Scientist: What surface does this minibinder cover on its target, a bacterial PIN domain-containing protein?

Target: MIRAVLDPGVLVAALLSSQGAPAQLLRLLVKGRFQLVLSPKLLEEAERVLKRPKFRDYVSLEEVQDYLAFLVRWGEVVPDPPETPGLSPDPGDDYLVALARASRARVLVSGDRHLLGLAHPEPPVLSPRAFLELLESLDP

Starting binder: SPNKYLKKPKSGSKAFFRILMESQGISSEDFDKVMSFVKSKDEKSLKDLLSKYFSKDDVKEAMNYFRSIN

In silico complex, binder last:
Amino acid sequence: MIRAVLDPGVLVAALLSSQGAPAQLLRLLVKGRFQLVLSPKLLEEAERVLKRPKFRDYVSLEEVQDYLAFLVRWGEVVPDPPETPGLSPDPGDDYLVALARASRARVLVSGDRHLLGLAHPEPPVLSPRAFLELLESLDP
Amino acid sequence: SPNKYLKKPKSGSKAFFRILMESQGISSEDFDKVMSFVKSKDEKSLKDLLSKYFSKDDVKEAMNYFRSIN
Repeated sequence: MIRAVLDPGVLVAALLSSQGAPAQLLRLLVKGRFQLVLSPKLLEEAERVLKRPKFRDYVSLEEVQDYLAFLVRWGEVVPDPPETPGLSPDPGDDYLVALARASRARVLVSGDRHLLGLAHPEPPVLSPRAFLELLESLDP
Repeated sequence: SPNKYLKKPKSGSKAFFRILMESQGISSEDFDKVMSFVKSKDEKSLKDLLSKYFSKDDVKEAMNYFRSIN
């Protein structure tokens, strides 16, 4: 089973937009098509973003907590590894690359151009659409 | 503070059924019924309504999840 890390932006977009590739990835998650890898720091970042006041017209705080509980139930929560500087152009994203490596994730899924632009990332970085296409190309 | 994300949660049922049903073009009325049947633990009504939208195998998986949280 493919192990994947979805960055906080992808997790947020999955809740807020039902028609996009992020939401479609969560539907494949509940069908057992890949293993979602999470960490406390990743979940805290997603929670922090979803708690911004501008999202209250779209989701309540109760719905945010229910969504985080869903992610924890359907994902595998592993401890954050030690910080490794210089893994990405944005130091705030270094923990994602470190998590993906330490957890043996096969892909890091992100819409962030800085992560997508890495020359030889380990593991590979895919957009949500690209990961969706990868999963759909594999036989069920 | 304790790491709340390392404990197994008791909920997540609203997000699960929302994600499962949004791809099927469900009406807001039928979604509200699903959530009502989940809250009331009305397994038969839940299974019957999901069968309008999903295959037998998908309904079985959703009902297994429903039972796992109750």

Colleague: A mostly helical one. The target's Leu26, Val30, Tyr67, Phe70 and Trp74 form a hydrophobic patch, bordered by acidic Glu63 and Asp66 and basic Arg27, Lys31 and Arg73. The binder meets it with its N-terminal loop and its first and fourth helices. Every structure and binding outcome here is computed rather than measured.

Scientist: In the binder, does glycine 12 to glutamine help or hurt?

Colleague: It is predicted to hurt. Gly12, in the loop, makes a backbone hydrogen bond to the target's Asp66, and the mutant has no reliable pose. There may be little room for a side chain here.

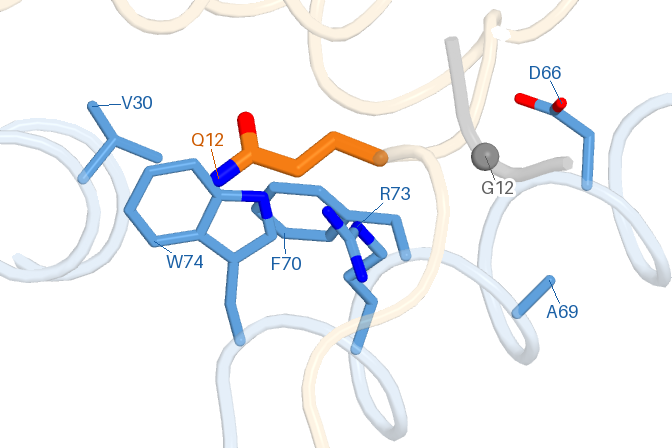
Glycine 12 to glutamine near the target's Asp66 and Phe70, with the old residue gray, the new orange and target residues blue. Each close-up shows one of several predicted models, with close polar atoms joined by dashes; the discussion ignores those that don't recur across predictions.

Scientist: Which direction does binding move with tyrosine 5 to histidine plus tyrosine 65 to asparagine?

Colleague: Downward, in the prediction. The loop's Tyr5 lies against the target's Leu43 and Val72 and hydrogen-bonds to Glu47, while Tyr65, on the fourth helix, rests on the target's Arg73 and Trp74. The mutant cannot be placed confidently. Smaller, more polar residues probably cover less surface, but either substitution could be responsible.

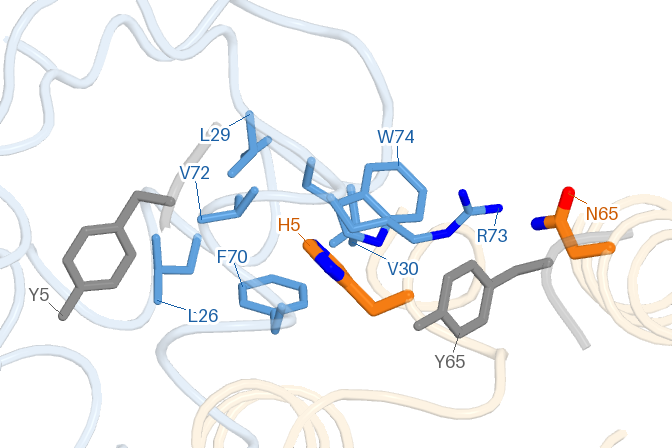
Tyrosine 5 to histidine and tyrosine 65 to asparagine, with the target's Val72, Arg73 and Trp74.

Scientist: Pick the word for serine 11 to phenylalanine with alanine 15 to arginine: stronger or weaker?

Colleague: Weaker, as modelled, with no dependable pose. The loop's Ser11 only grazes the target, but Ala15, on the first helix, nestles against the target's Tyr67 and Phe70. Arginine may crowd that spot, though its effect isn't isolated.

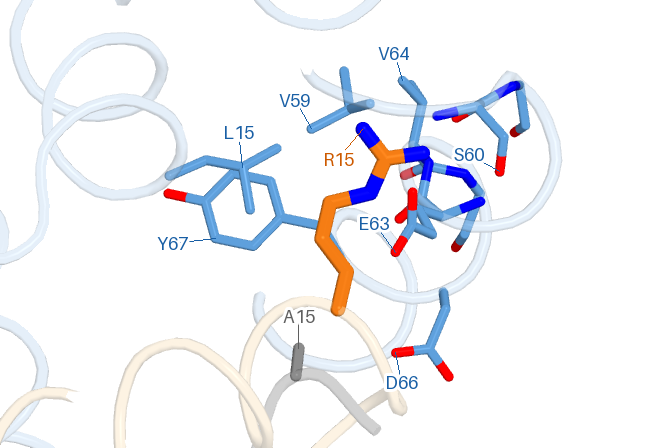
Alanine 15 to arginine, with the target's Glu63, Asp66 and Tyr67.

Scientist: Does the design bind better with asparagine 3 to tyrosine?

Colleague: No, it is predicted to bind worse. Asn3, in the loop, touches the target's Pro40, and the mutant's placement is uncertain. That contact doesn't explain the loss.

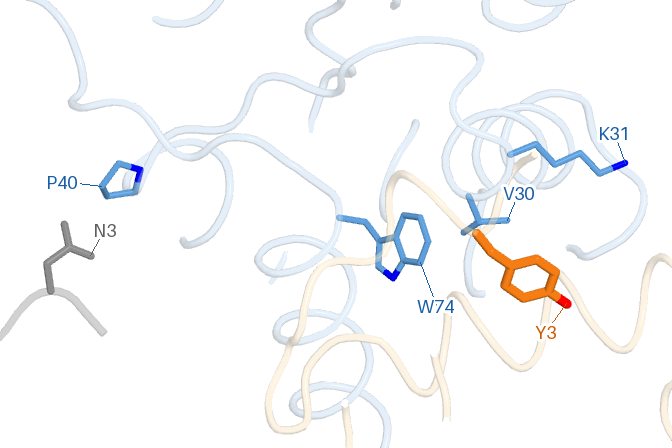
Asparagine 3 to tyrosine, with the target's Pro40 and Trp74.

Scientist: Is the mutant with lysine 8 to isoleucine and arginine 18 to asparagine stronger than the incumbent, still our starting design?

Colleague: No, it is computed to be weaker. The loop's Lys8 brushes the target's Arg73, and the first helix's Arg18 brushes the target's Leu15. No trustworthy pose emerges, and such light contacts don't reveal why.

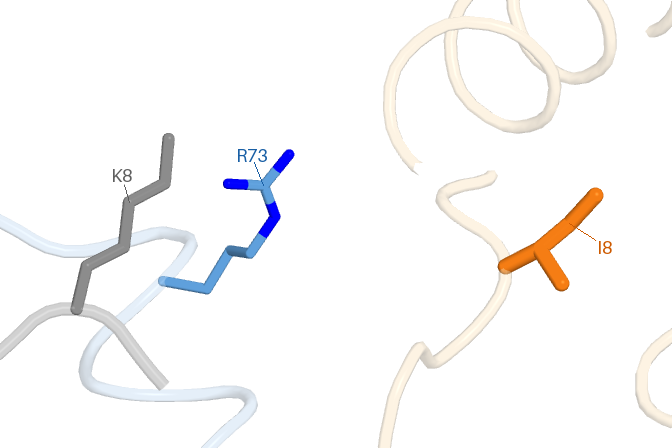
Lysine 8 to isoleucine, with the target's Arg73.

Scientist: Tell me plainly whether serine 11 to asparagine helps or harms.

Colleague: Neither, really, in the prediction, so serine stays. Both small polar residues merely skim the target's Asp66 and Ala69.

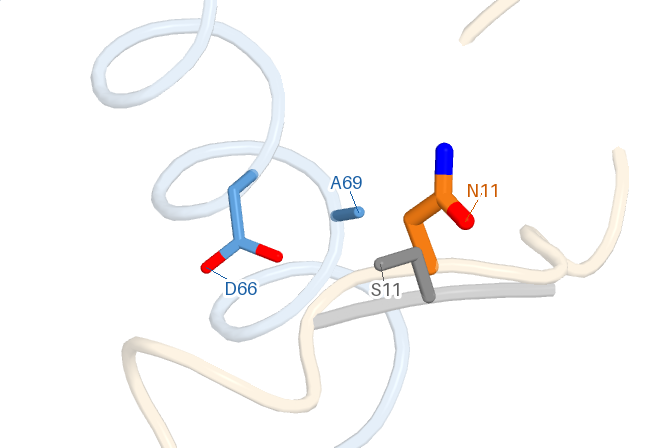
Serine 11 to asparagine, with the target's Asp66 and Ala69.

Scientist: Does serine 11 to lysine with phenylalanine 16 to valine help or hurt?

Colleague: It is expected to hurt. Ser11 is peripheral, whereas Phe16, on the first helix, sits among the target's Val30, Phe70 and Trp74. The mutant has no settled pose. Valine is plausibly too short to fill that space, though the lysine may contribute.

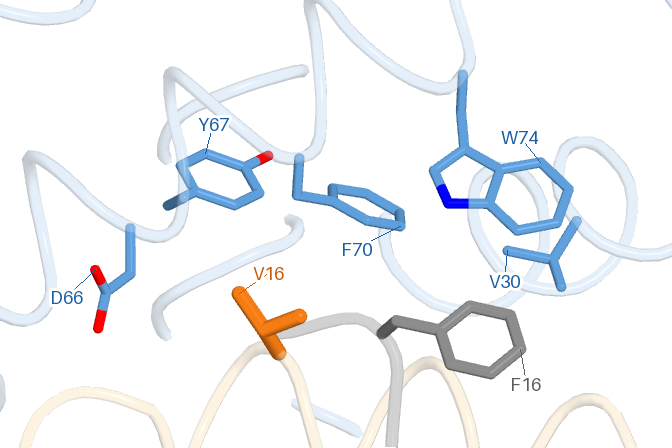
Phenylalanine 16 to valine, with the target's Val30, Phe70 and Trp74.

Scientist: Which way does binding move with isoleucine 19 to valine and glutamate 22 to valine?

Colleague: Downward, as computed, leaving the pose in doubt. On the first helix, Ile19 presses on the target's Leu26, Arg27 and Phe70, while Glu22 hardly reaches the surface. Trimming Ile19 may loosen the packing, but the substitutions can't be separated.

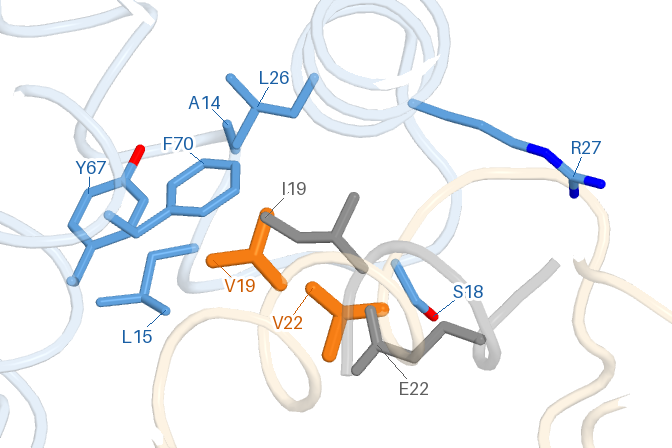
Isoleucine 19 to valine and glutamate 22 to valine, with the target's Ser18, Leu26, Arg27 and Phe70.

Scientist: Stronger or weaker for glycine 12 to isoleucine?

Colleague: Weaker, by prediction. As with glutamine, no convincing pose remains. The backbone bond to the target's Asp66 may depend on glycine's smallness or flexibility.

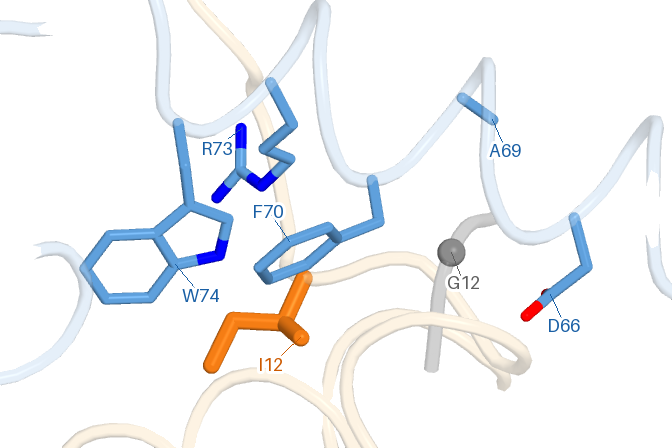
Glycine 12 to isoleucine, with the target's Asp66, Ala69 and Phe70.

Scientist: Does it bind better with isoleucine 19 to phenylalanine and glutamate 61 to isoleucine?

Colleague: Yes, far better in the prediction, and this becomes the incumbent. Phe19 keeps isoleucine's contacts and also reaches the target's Ala14, Ala23 and Tyr67, apparently filling the patch more fully. On the fourth helix, Glu61 only grazes the target's Val30, whereas Ile61 leans on the target's Lys31, which also gains a salt bridge from the binder's Asp58. Neither substitution can take sole credit.

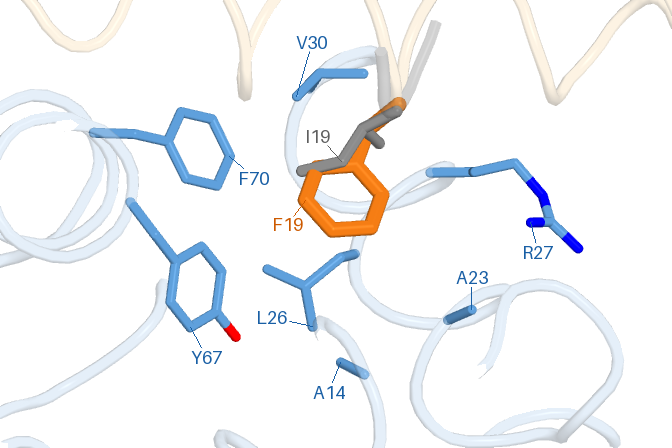
Isoleucine 19 to phenylalanine, with the target's Ala14, Ala23, Leu26, Tyr67 and Phe70.

Scientist: Is the alanine 15 to tyrosine mutant stronger than this incumbent?

Colleague: No, weaker as modelled. Tyrosine touches more of the target, adding Leu15 and Glu63, but the binder's Ser13, Lys14 and residue 15 lose their backbone hydrogen bonds to the target's Asp66. Bulk here probably pushes the helix's start away, which would also fit the arginine mutant.

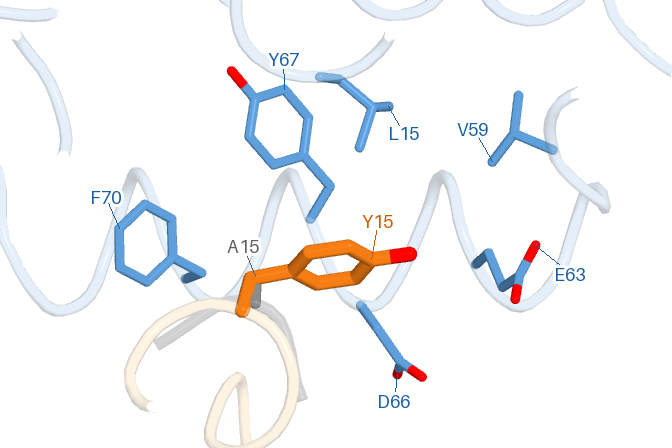
Alanine 15 to tyrosine, with the target's Leu15, Glu63, Asp66 and Tyr67.

Scientist: Plainly, does methionine 21 to leucine help or harm?

Colleague: It helps predicted binding greatly and is carried forward. Neither residue at this first-helix position keeps contact with the target. Nearby, the binder's Arg18 gains a salt bridge to the target's Glu63, and the binder's Leu20 and Gln24 engage the target's Arg27 in place of its own Ser23. Leucine may reseat the helix, but that is an inference.

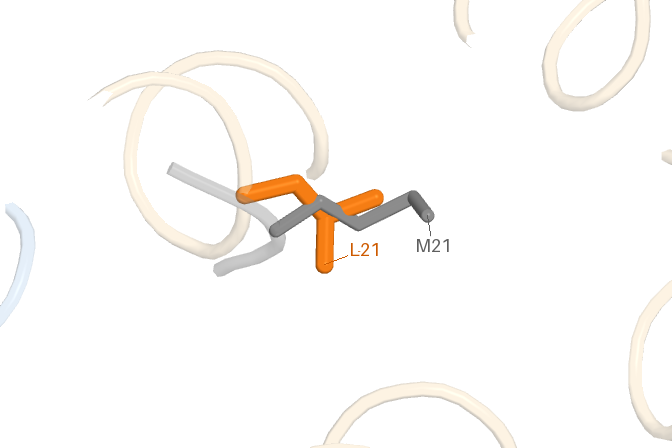
Methionine 21 to leucine, with no target residue close enough to draw.

Scientist: Does lysine 10 to tyrosine help or hurt?

Colleague: Neither, as computed, so lysine stays. From the loop, lysine lies against the target's Glu62 and Asp66, and tyrosine against its Gln65 and Asp66. The binder's Pro2 gains packing while its Tyr65 loses some, seemingly an even trade.

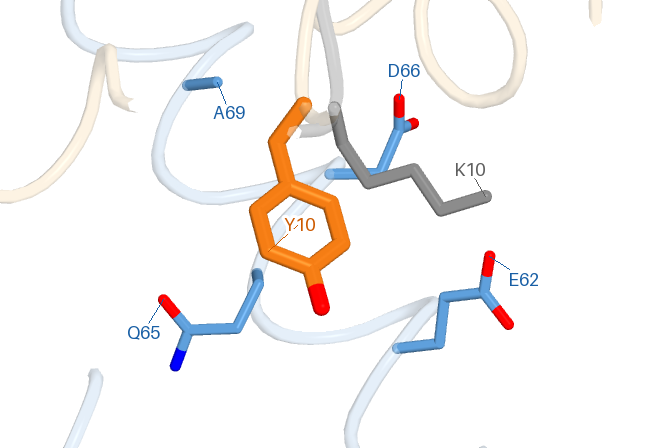
Lysine 10 to tyrosine, with the target's Glu62, Gln65 and Asp66.

Scientist: Where does binding move with lysine 4 to arginine?

Colleague: Nowhere; the prediction stays flat and the incumbent stands. The loop's Lys4 pairs with the target's Glu47 in the starting design, but has no lasting contact in the incumbent, and arginine finds none either.

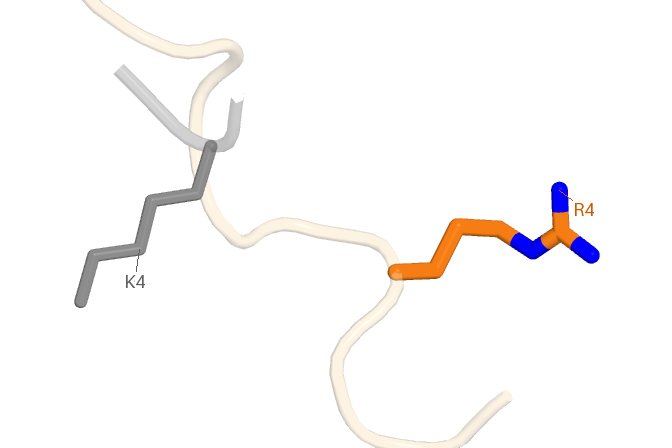
Lysine 4 to arginine, with no target residue close enough to draw.

Scientist: Pick the word for aspartate 58 to glutamine with serine 68 to aspartate: stronger or weaker?

Colleague: Far weaker, in the prediction. Both sit on the fourth helix. Asp58 forms salt bridges with the target's Arg27 and Lys31, which neutral glutamine gives up. Asp68 pairs with the target's Arg73, which serine only brushes, but the binder shifts and its Lys10 and Lys14 lose packing. The lost bridges are a likely cause, though the new one might also pull the binder out of place.

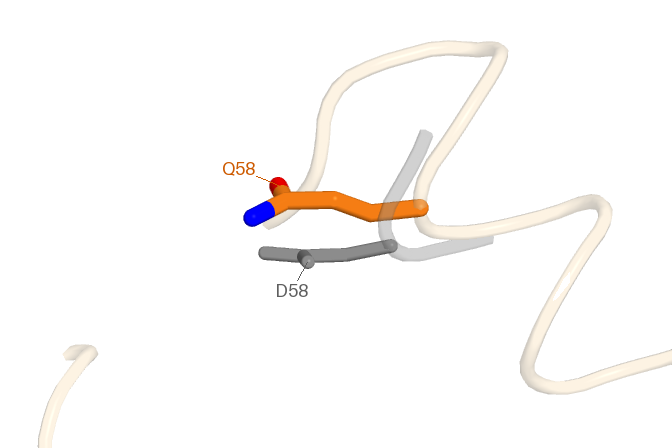
Aspartate 58 to glutamine, with no target residue close enough to draw.

Scientist: Does it bind better with lysine 8 to glycine?

Colleague: Yes, it is predicted to bind better, and glycine is kept. The incumbent's Lys8 has no stable contact, whereas Gly8 makes a backbone hydrogen bond to the target's Arg73. The binder's Pro2 settles on the target's Val72 and Val77, and the binder's Leu6 on the target's Ala69, although the binder's Lys10 loses its packing. Glycine may allow a bend that lysine, or the earlier isoleucine, resists.

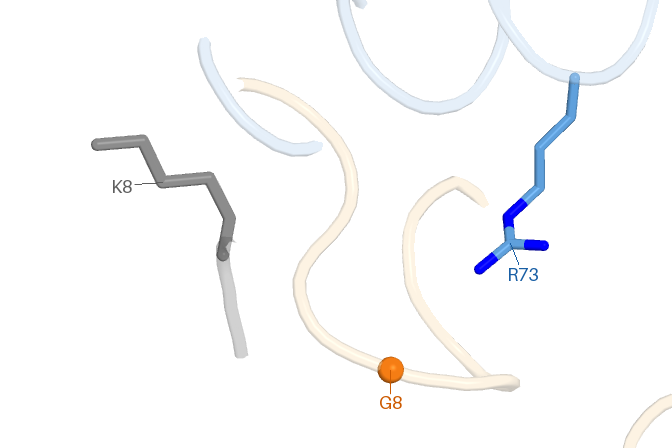
Lysine 8 to glycine, with the target's Arg73.

Scientist: Which design comes out best overall?

Colleague: The one combining lysine 8 to glycine, isoleucine 19 to phenylalanine, methionine 21 to leucine and glutamate 61 to isoleucine. It is predicted to bind far better than the start, with a confidently modelled interface.

Its sequence: SPNKYLKGPKSGSKAFFRFLLESQGISSEDFDKVMSFVKSKDEKSLKDLLSKYFSKDDVKIAMNYFRSIN

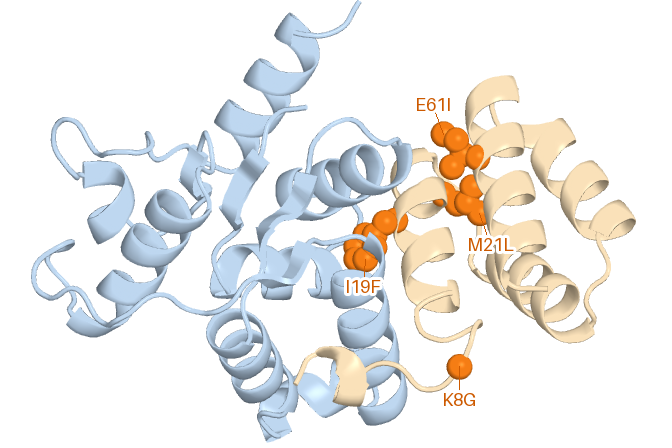
The whole final complex, with the target pale blue, the binder pale orange and side chains that differ from the start as orange spheres.

Scientist: So what does this target want from a binder?

Colleague: The predictions favor aromatic rings at binder positions 16 and 19, covering the patch around the target's Phe70. Beside them, they favor small residues, Gly12 and Ala15, where the backbone hydrogen-bonds to the target's Asp66. Facing the target's Arg27 and Lys31, the best design has acidic Asp58, with hydrophobic Ile61 alongside. The binder's Tyr5 and Tyr65 cover the flanks, while glycine at 8 and leucine at 21 seem to help position the loop and helix.

They argue against bulk at binder positions 12 and 15, even when it adds contacts, and against tyrosine at 3. Shrinking residues 5, 16, 19 or 65, or neutralizing 58, also looks unfavorable, though that evidence comes only from paired substitutions.